# Mutations in a minibinder against a phage major capsid protein

The target is the phage major capsid protein from Candidatus Accumulibacter.

Target sequence: MSKHLCELQARKTTLVKEARSLTDPAASKKRDLTDEEVSAFDALRTRIDASSVAIGREAALIADENR

Starting binder sequence: SPEEDREAAMDLALDILVFALRVQRASPGLDPEFMRRLKSAIRRFYEKAEAGRVTKEDFREVERLLREFEGMIGGGKEEAEKYLRQLEELERRL

The predicted pose of the binder on its target:
């Protein structure tokens, strides 16, 4: 895996970990997220989606280069 | 690159916001007015970074509040120091 692709994957992993840190405690205690937690989660979701797109683009370019 | 720095600032703001929320939940005795100011500054920073309009003064405001936060928390000082270093690095690149 290329260094750039590894870096993109690492960023996504961190964002997912942060999202989990909001949802896992709430699920464990069977409570709803607060409005602040929902807002933070939504922003994290947006960043995770952008990260997934960047990863997909990089992987596709690497595949093209290796043909 | 400017785009990578913009995205790094947005992601760092979210890391700090989640940290603040986690600590506040664990430590209900923290001053609620201070916590409101900290979270508000982080949200403004995120929005300005998203718009490509974050300034050195915006970095310094979050850094100042995060240092104050570090001084009042019993646990998480190492995490606060990590985020301060990351803010200072991105500020330097601005």
């Amino acid at each position: 895996m290329s260094k750039h692709l590894c870096e993109l994957q690492a960023r996504k992993t961190t964002l997912v970990k942060e999202a989990r840190s909001l949802t896992d405690p709430a699920a464990s205690k069977k409570r709803d997220l607060t409005d602040e937690e929902v807002s933070a989660f939504d922003a994290l979701r947006t960043r995770i989606d952008a990260s997934s797109v960047a990863i997909g683009r990089e992987a596709a370019l690497i595949a093209d280069e290796n043909r | 690159s400017p785009e990578e720095d913009r995205e790094a600032a947005m992601d760092l703001a979210l890391d700090i916001l989640v940290f603040a929320l986690r600590v506040q939940r664990a430590s209900p005795g923290l001053d609620p007015e201070f916590m409101r100011r900290l979270k508000s500054a982080i949200r403004r920073f995120y929005e300005k970074a998203e718009a490509g309009r974050v300034t050195k003064e915006d970095f310094r405001e979050v850094e100042r509040l995060l240092r104050e936060f570090e001084g009042m928390i019993g646990g998480g000082k190492e995490e606060a120091e990590k985020y301060l270093r990351q803010l200072e690095e991105l500020e330097r690149r601005l």

All structures and mutational effects described here are inferred from computational predictions, not measured.

## Glutamate 7 to serine and leucine 21 to phenylalanine

The first mutant changes binder glutamate 7 to serine and leucine 21 to phenylalanine, and the modelled interaction gets much weaker. In the starting design, which serves as the parent, both sit on helix 1, with Glu7 against target Arg47 and Leu21 against target Glu36. The mutant has no reliable placement on the target, and the loss cannot be assigned to either mutation.

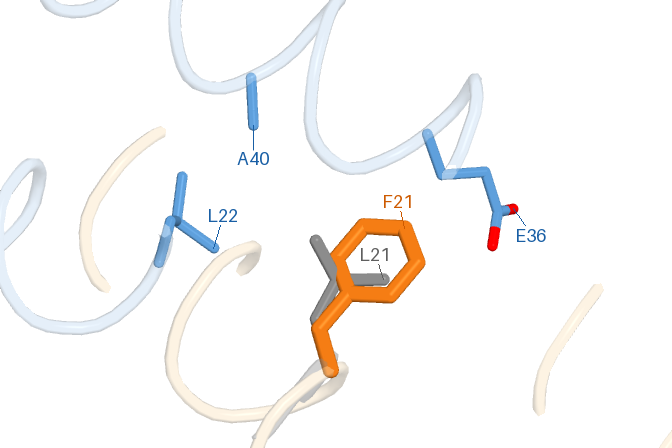
Leucine 21 to phenylalanine is overlaid on the parent's pose, with the old side chain gray, the new one orange, and target Leu22, Glu36 and Ala40 blue. Only one of the repeated predictions is pictured each time, with dashes for its possible hydrogen bonds; only those that persist from model to model count as bonds in the text.

## Aspartate 11 to alanine

Mutating aspartate 11 to alanine brings a large predicted loss. From helix 1, the parent's Asp11 forms salt bridges with target Arg11 and Arg47 and also rests against target Leu15. Alanine cannot pair with either arginine, which probably explains why no convincing complex emerges.

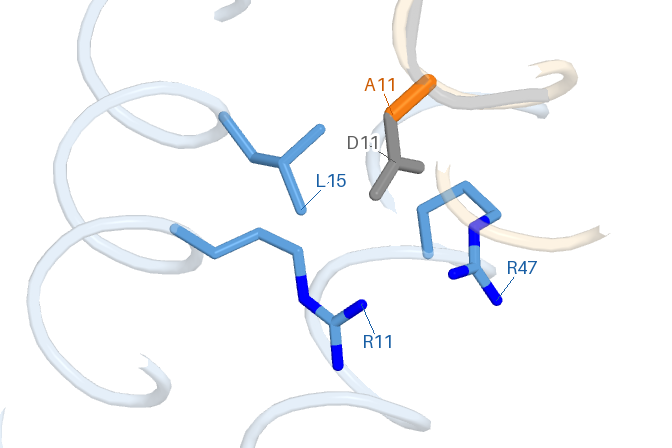
Aspartate 11 to alanine is shown in the parent's pose with target Arg11, Leu15 and Arg47.

## Valine 18 to lysine and lysine 39 to asparagine

With valine 18 changed to lysine and lysine 39 to asparagine, the design is far less likely to bind, by the model. Binder Val18, on helix 1, normally meets target Glu18 and Leu22, while Lys39 on helix 2 pairs with target Glu36. Placing a charge beside the leucine could be costly, as could giving up the salt bridge.

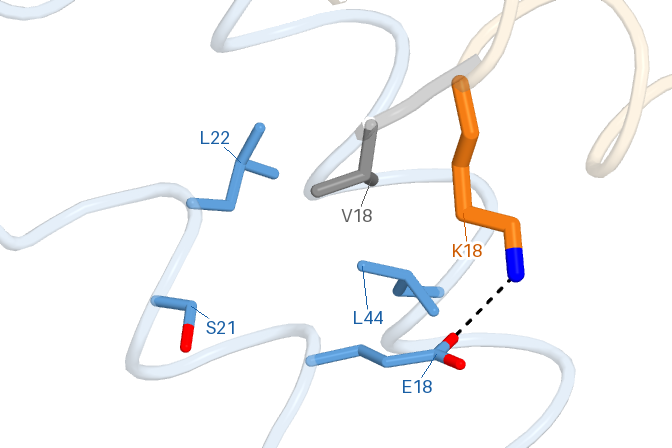
Valine 18 to lysine appears among target Glu18, Ser21, Leu22 and Leu44.

## Glutamate 7 to alanine

The single mutation of glutamate 7 to alanine weakens the modelled interaction sharply. It shortens a side chain that lies against target Arg47 in the parent. Without a dependable model of the mutant complex, however, it is unclear whether that contact or a wider effect on the binder is responsible.

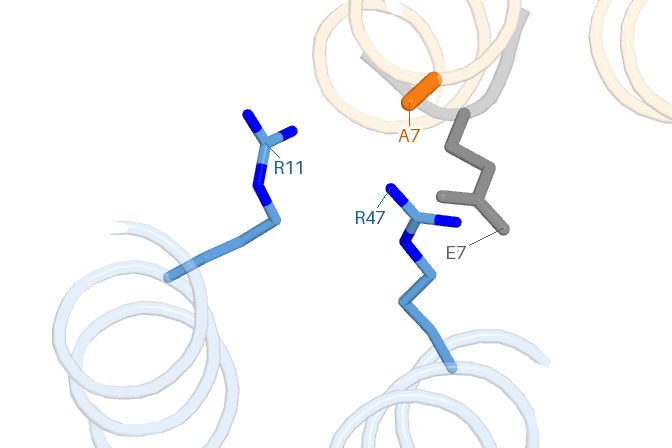
Glutamate 7 to alanine is drawn with target Arg11 and Arg47.

## Arginine 43 to glycine

A large predicted loss follows the mutation of arginine 43 to glycine. In the parent, Arg43 on helix 2 joins Lys39 in bridging to target Glu36. Glycine removes the positive charge and also tends to destabilize helices, so either effect may contribute.

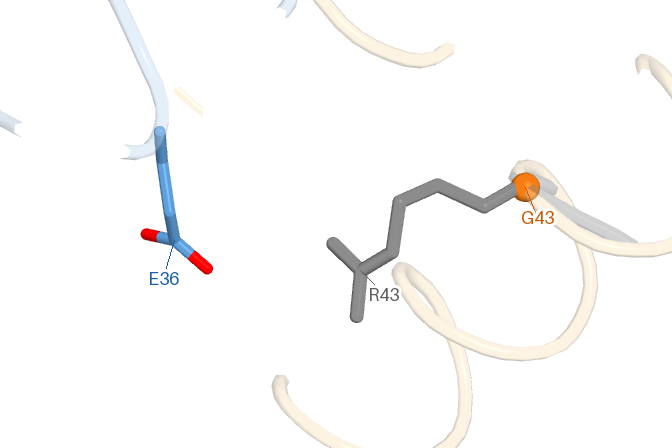
Arginine 43 to glycine is superimposed on the parent's pose beside target Glu36.

## Glutamate 68 to arginine and glutamate 70 to glycine

Changing glutamate 68 to arginine and glutamate 70 to glycine makes the modelled interaction stronger, and this mutant becomes the parent. Both positions lie on binder helix 3, and neither touches the target consistently before or after. The pair makes the binder's net charge more positive, but the contacts do not explain the gain.

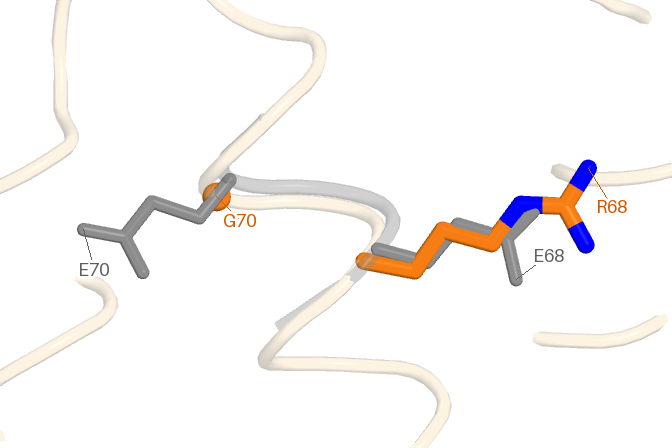
Glutamate 68 to arginine and glutamate 70 to glycine are shown, with no target residue near enough to draw.

## Leucine 21 to threonine and arginine 43 to isoleucine

On the new parent, mutating leucine 21 to threonine and arginine 43 to isoleucine greatly weakens the modelled interaction. Binder Leu21 only grazes target Leu22, Glu36 and Ala40, whereas binder Arg43 holds a salt bridge to that glutamate. Losing the bridge would fit the earlier result with glycine at position 43, although threonine may add its own cost.

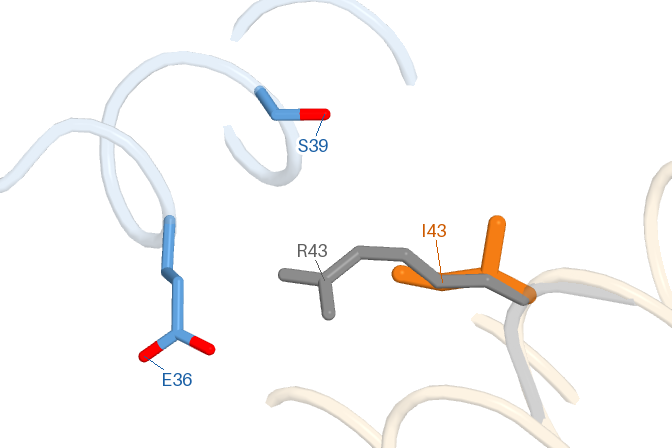
Arginine 43 to isoleucine is placed in the parent's pose near target Glu36 and Ser39.

## Glutamate 7 to arginine and lysine 39 to phenylalanine

The mutant combining glutamate 7 to arginine with lysine 39 to phenylalanine is much less likely to bind, by the model. The first mutation puts a positive charge where the parent touches target Arg47, and the second removes a salt bridge to target Glu36. Both plausibly worsen the match of charges, though their effects are not separated.

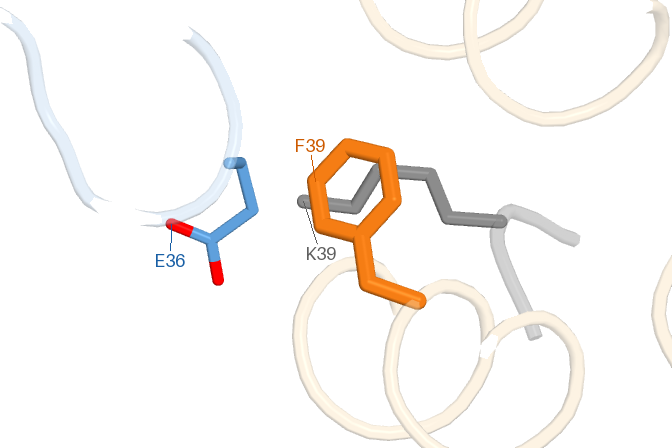
Lysine 39 to phenylalanine is shown beside target Glu36.

## Glutamate 7 to alanine alongside Arg68 and Gly70

Repeating glutamate 7 to alanine, now in the parent carrying Arg68 and Gly70, gives a large predicted loss. Binder Glu7 still lies against target Arg47 in this parent, and the mutant cannot be placed with any certainty. The helix 3 mutations are evidently not enough to accommodate the alanine.

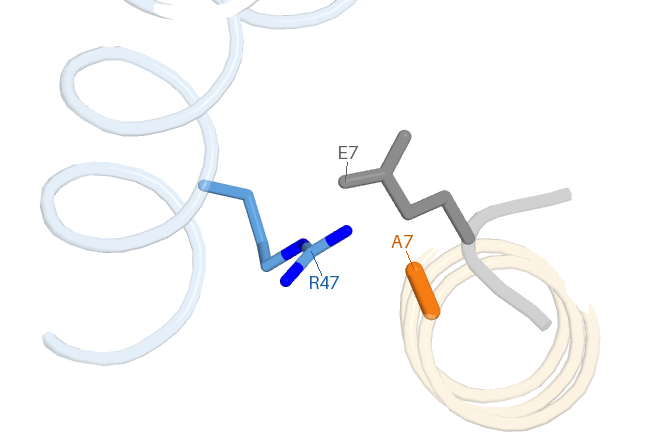
Glutamate 7 to alanine appears next to target Arg47.

## Aspartate 11 to glutamate and leucine 14 to glutamate

When aspartate 11 is changed to glutamate and leucine 14 to glutamate, the modelled interaction becomes far weaker. Binder position 11 keeps its charge, but a longer side chain may fit less well between target Arg11 and Arg47. Binder Leu14, on helix 1, sits against target Ala43, Leu44 and Arg47, a partly nonpolar patch where a carboxylate could be costly to bury.

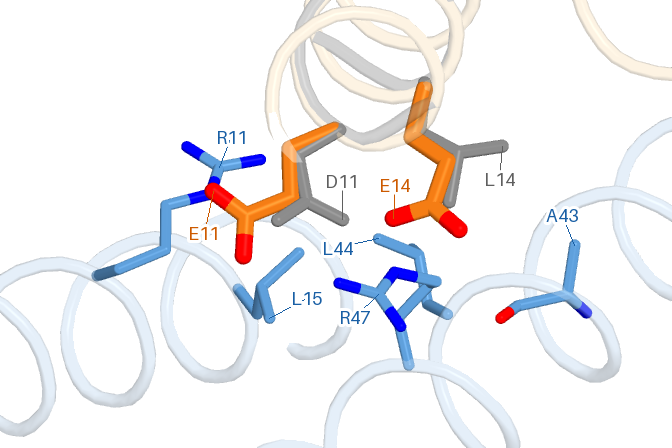
Aspartate 11 to glutamate and leucine 14 to glutamate are overlaid on the parent's pose with target Arg11, Leu15, Ala43, Leu44 and Arg47.

## Glutamate 7 to alanine and valine 23 to glutamine

Pairing glutamate 7 to alanine with valine 23 to glutamine yields a predicted gain, and both mutations are carried forward. Where binder Glu7 leans on target Arg47, Ala7 only brushes target Arg11 and Arg47. Position 23, also on helix 1, has no consistent target contact as either valine or glutamine.

Because Ala7 alone causes a large predicted loss in the same parent, Gln23 accounts for the difference between the two mutants. It may act through the binder's own structure, but the contacts offer no mechanism, and its effect without Ala7 is untested.

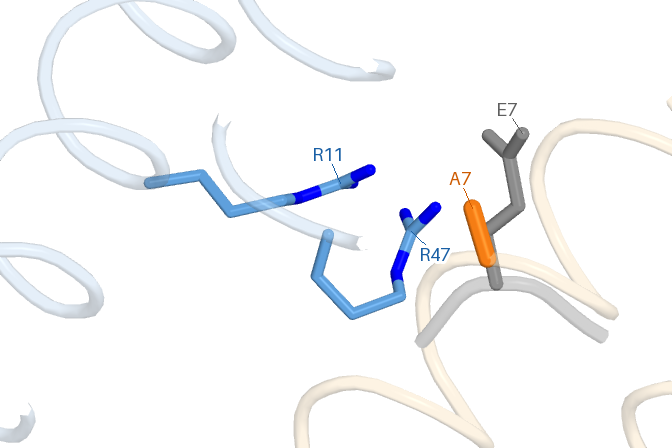
Glutamate 7 to alanine is viewed with target Arg11 and Arg47.

## Methionine 10 to glutamate

Mutating methionine 10 to glutamate leaves the design far less likely to bind, by the model. The parent's Met10, on helix 1, rests against target Arg47. Although glutamate could in principle pair with arginine, the result suggests that this position is better served by a flexible, nonpolar side chain.

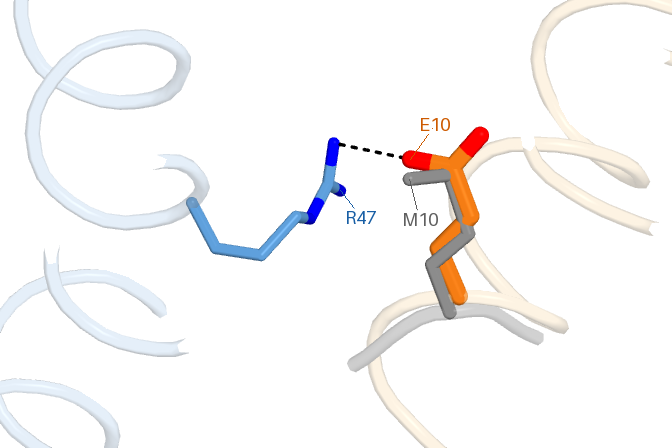
Methionine 10 to glutamate is drawn beside target Arg47.

## Leucine 14 to glutamine and tyrosine 83 to tryptophan

Together, leucine 14 to glutamine and tyrosine 83 to tryptophan produce a large predicted loss. In the parent, Leu14 contacts target Ala43, Leu44 and Arg47, while Tyr83 on helix 4 just reaches target Glu18. A polar amide may suit the first site poorly, or the bulkier ring may disturb the second.

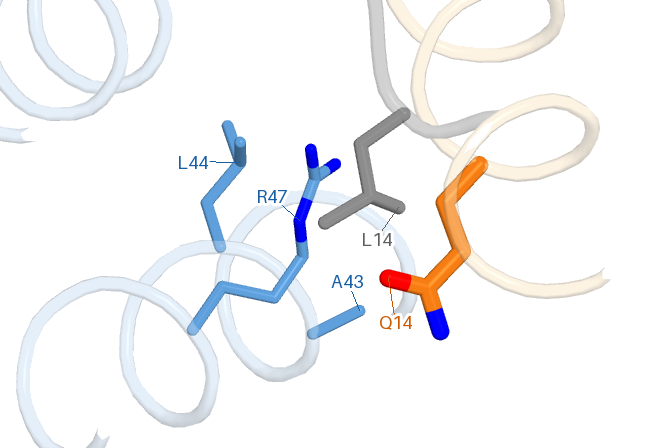
Leucine 14 to glutamine is shown with target Ala43, Leu44 and Arg47.

## Arginine 43 to asparagine and tyrosine 46 to phenylalanine

Changing arginine 43 to asparagine and tyrosine 46 to phenylalanine makes the modelled interaction much weaker. Short, neutral asparagine cannot reproduce the salt bridge to target Glu36. Binder Tyr46, also on helix 2, lies against target Arg47, and phenylalanine keeps its ring without the hydroxyl. The missing bridge could suffice, so the hydroxyl's importance remains open.

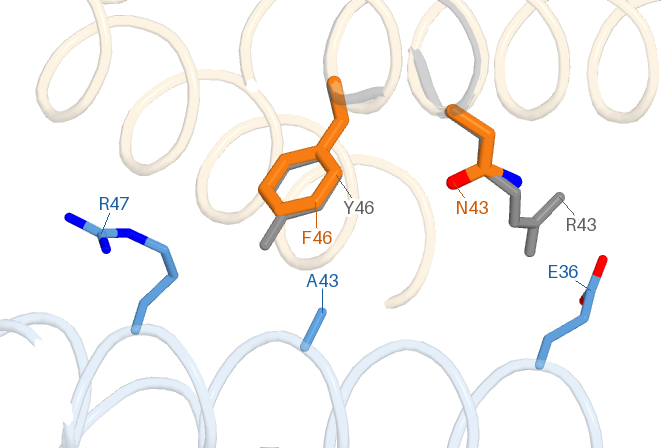
Arginine 43 to asparagine and tyrosine 46 to phenylalanine are set in the parent's pose with target Glu36, Ala43 and Arg47.

## Alanine 8 to glycine

For alanine 8 to glycine, the predicted loss is large. Binder Ala8 makes only a glancing contact with target Arg11, which seems too little to explain the result. Alanine favors a helix much more than glycine does, so the mutation may loosen helix 1 near binder Met10 and Asp11.

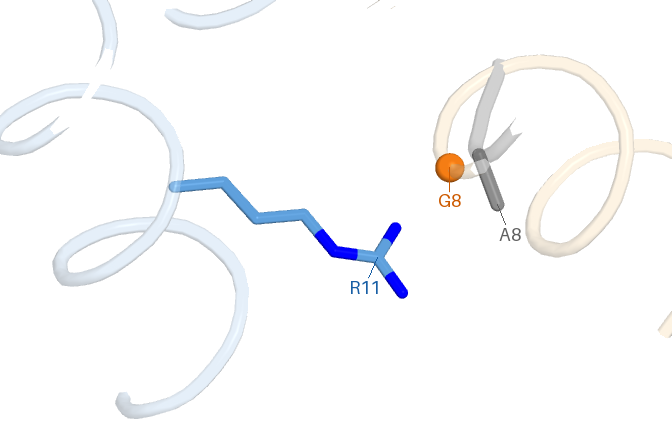
Alanine 8 to glycine appears near target Arg11.

## Leucine 14 to glutamine and valine 18 to asparagine

A mutant carrying leucine 14 to glutamine and valine 18 to asparagine is much less likely to bind, by the model. In the parent, Leu14 meets target Ala43, Leu44 and Arg47, and Val18 meets target Glu18. Amides on successive turns probably make this face of helix 1 too polar, though neither mutation is tested alone.

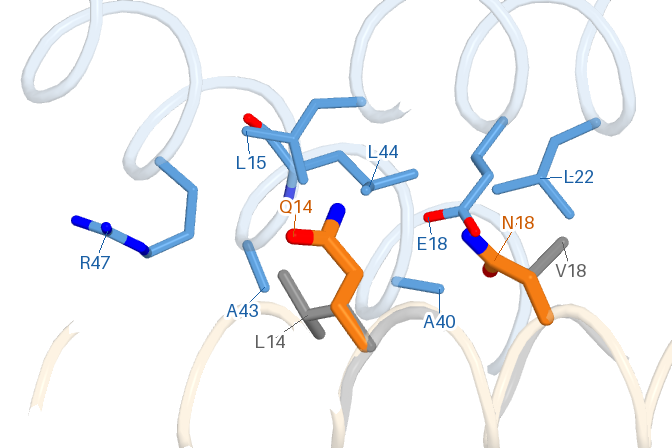
Leucine 14 to glutamine and valine 18 to asparagine are overlaid on the parent's pose among target residues including Glu18, Leu22, Ala43, Leu44 and Arg47.

## Arginine 43 to tyrosine and tyrosine 46 to arginine

Mutating arginine 43 to tyrosine and tyrosine 46 to arginine weakens the modelled interaction severely. The exchange preserves composition, but takes the positive charge from the position that pairs with target Glu36 and puts it at one that touches target Arg47. The placement of a charge therefore appears to matter even when net charge is unchanged.

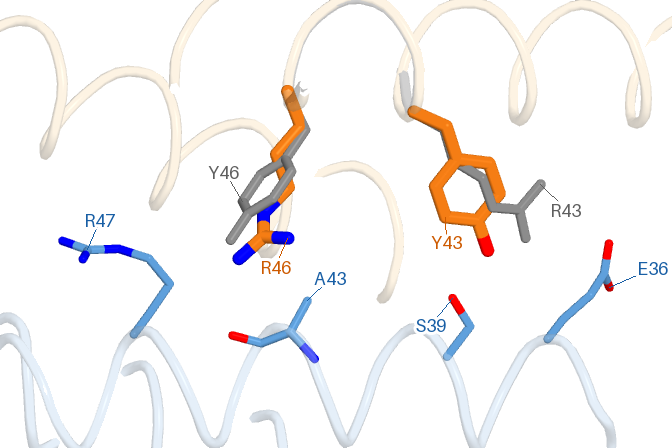
Arginine 43 to tyrosine and tyrosine 46 to arginine are shown in the parent's pose with target Glu36, Ser39, Ala43 and Arg47.

## Aspartate 15 to isoleucine

With aspartate 15 changed to isoleucine, the design is more likely to bind, by the model, and becomes the parent. Binder Asp15, on helix 1, holds its negative charge close to that of target Glu18. Ile15 instead nestles against target Thr14, Leu15 and Glu18, and elsewhere binder Glu4 gains a salt bridge with target Arg11. The gain plausibly reflects both relief of repulsion and broader nonpolar contact.

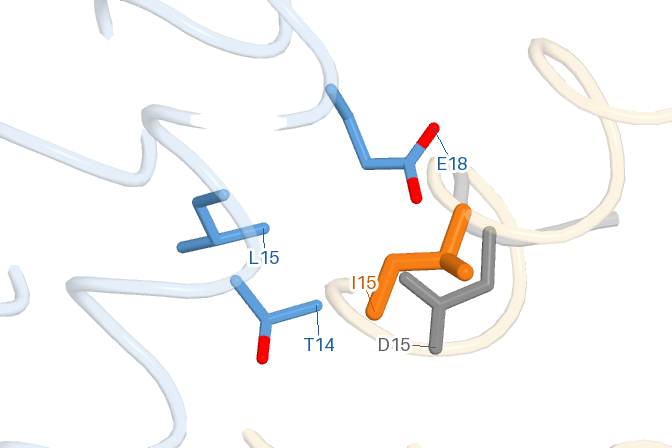
Aspartate 15 to isoleucine is drawn with target Thr14, Leu15 and Glu18.

## Leucine 14 to alanine

Changing leucine 14 to alanine leaves the modelled interaction about the same, and the parent is retained. Binder Leu14 touches target Ala43, Leu44 and Arg47, whereas Ala14 reaches only Leu44. Binder Asp11 also loses its packing contact with target Arg11. New contacts may compensate, as binder Leu17, Val18 and Leu21 now meet target Ala40, Leu44 and Glu37, respectively. The full bulk of leucine thus seems dispensable in this parent.

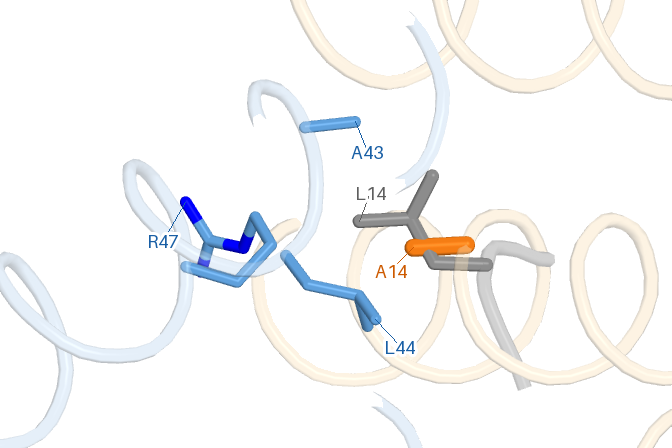
Leucine 14 to alanine appears with target Ala43, Leu44 and Arg47.

## The accumulated mutations

The best design carries glutamate 7 to alanine, aspartate 15 to isoleucine, valine 23 to glutamine, glutamate 68 to arginine and glutamate 70 to glycine. Its modelled interaction is far stronger than that of the starting design, and its interface is predicted with confidence.

Final binder sequence: SPEEDRAAAMDLALIILVFALRQQRASPGLDPEFMRRLKSAIRRFYEKAEAGRVTKEDFREVERLLRRFGGMIGGGKEEAEKYLRQLEELERRL

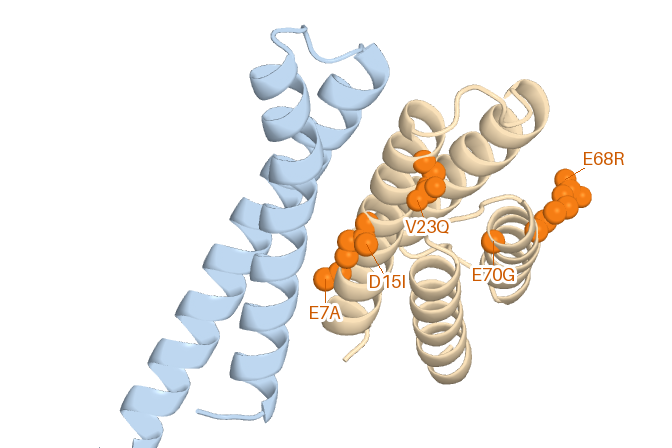
The whole final complex shows the target in pale blue and the binder in pale orange, with side chains that differ from the start as orange spheres.

## What the predictions favor

The predictions favor a binder that meets the target's charged residues with well-placed opposite charges. On helix 1, Asp11 bridges target Arg11 and Arg47, with binder Glu4 also pairing with the former. On helix 2, Lys39 and Arg43 converge on target Glu36. Single mutants support keeping Asp11 and Arg43, whereas the case for Lys39 rests on double mutants. Binder Arg22 and Arg25 add bridges to target Glu18 and Glu37, respectively, but neither is tested.

Between these charges, the model prefers largely nonpolar binder side chains: Met10 and Tyr46 against target Arg47, Ile15 against target Thr14, Leu15 and Glu18, and Val18 against target Glu18 and Leu22. The evidence is most direct for positions 10 and 15. Binder position 14, facing target Leu44, accepts leucine or alanine in the design carrying Ile15, while every double mutant that makes it polar fares much worse.

The predictions argue against acidic residues at binder positions 10 and 15, glycine at position 8, and removal of the charges facing target Glu36. They also favor keeping Arg68 and Gly70, away from the interface, and using Ala7 only in the company of Gln23.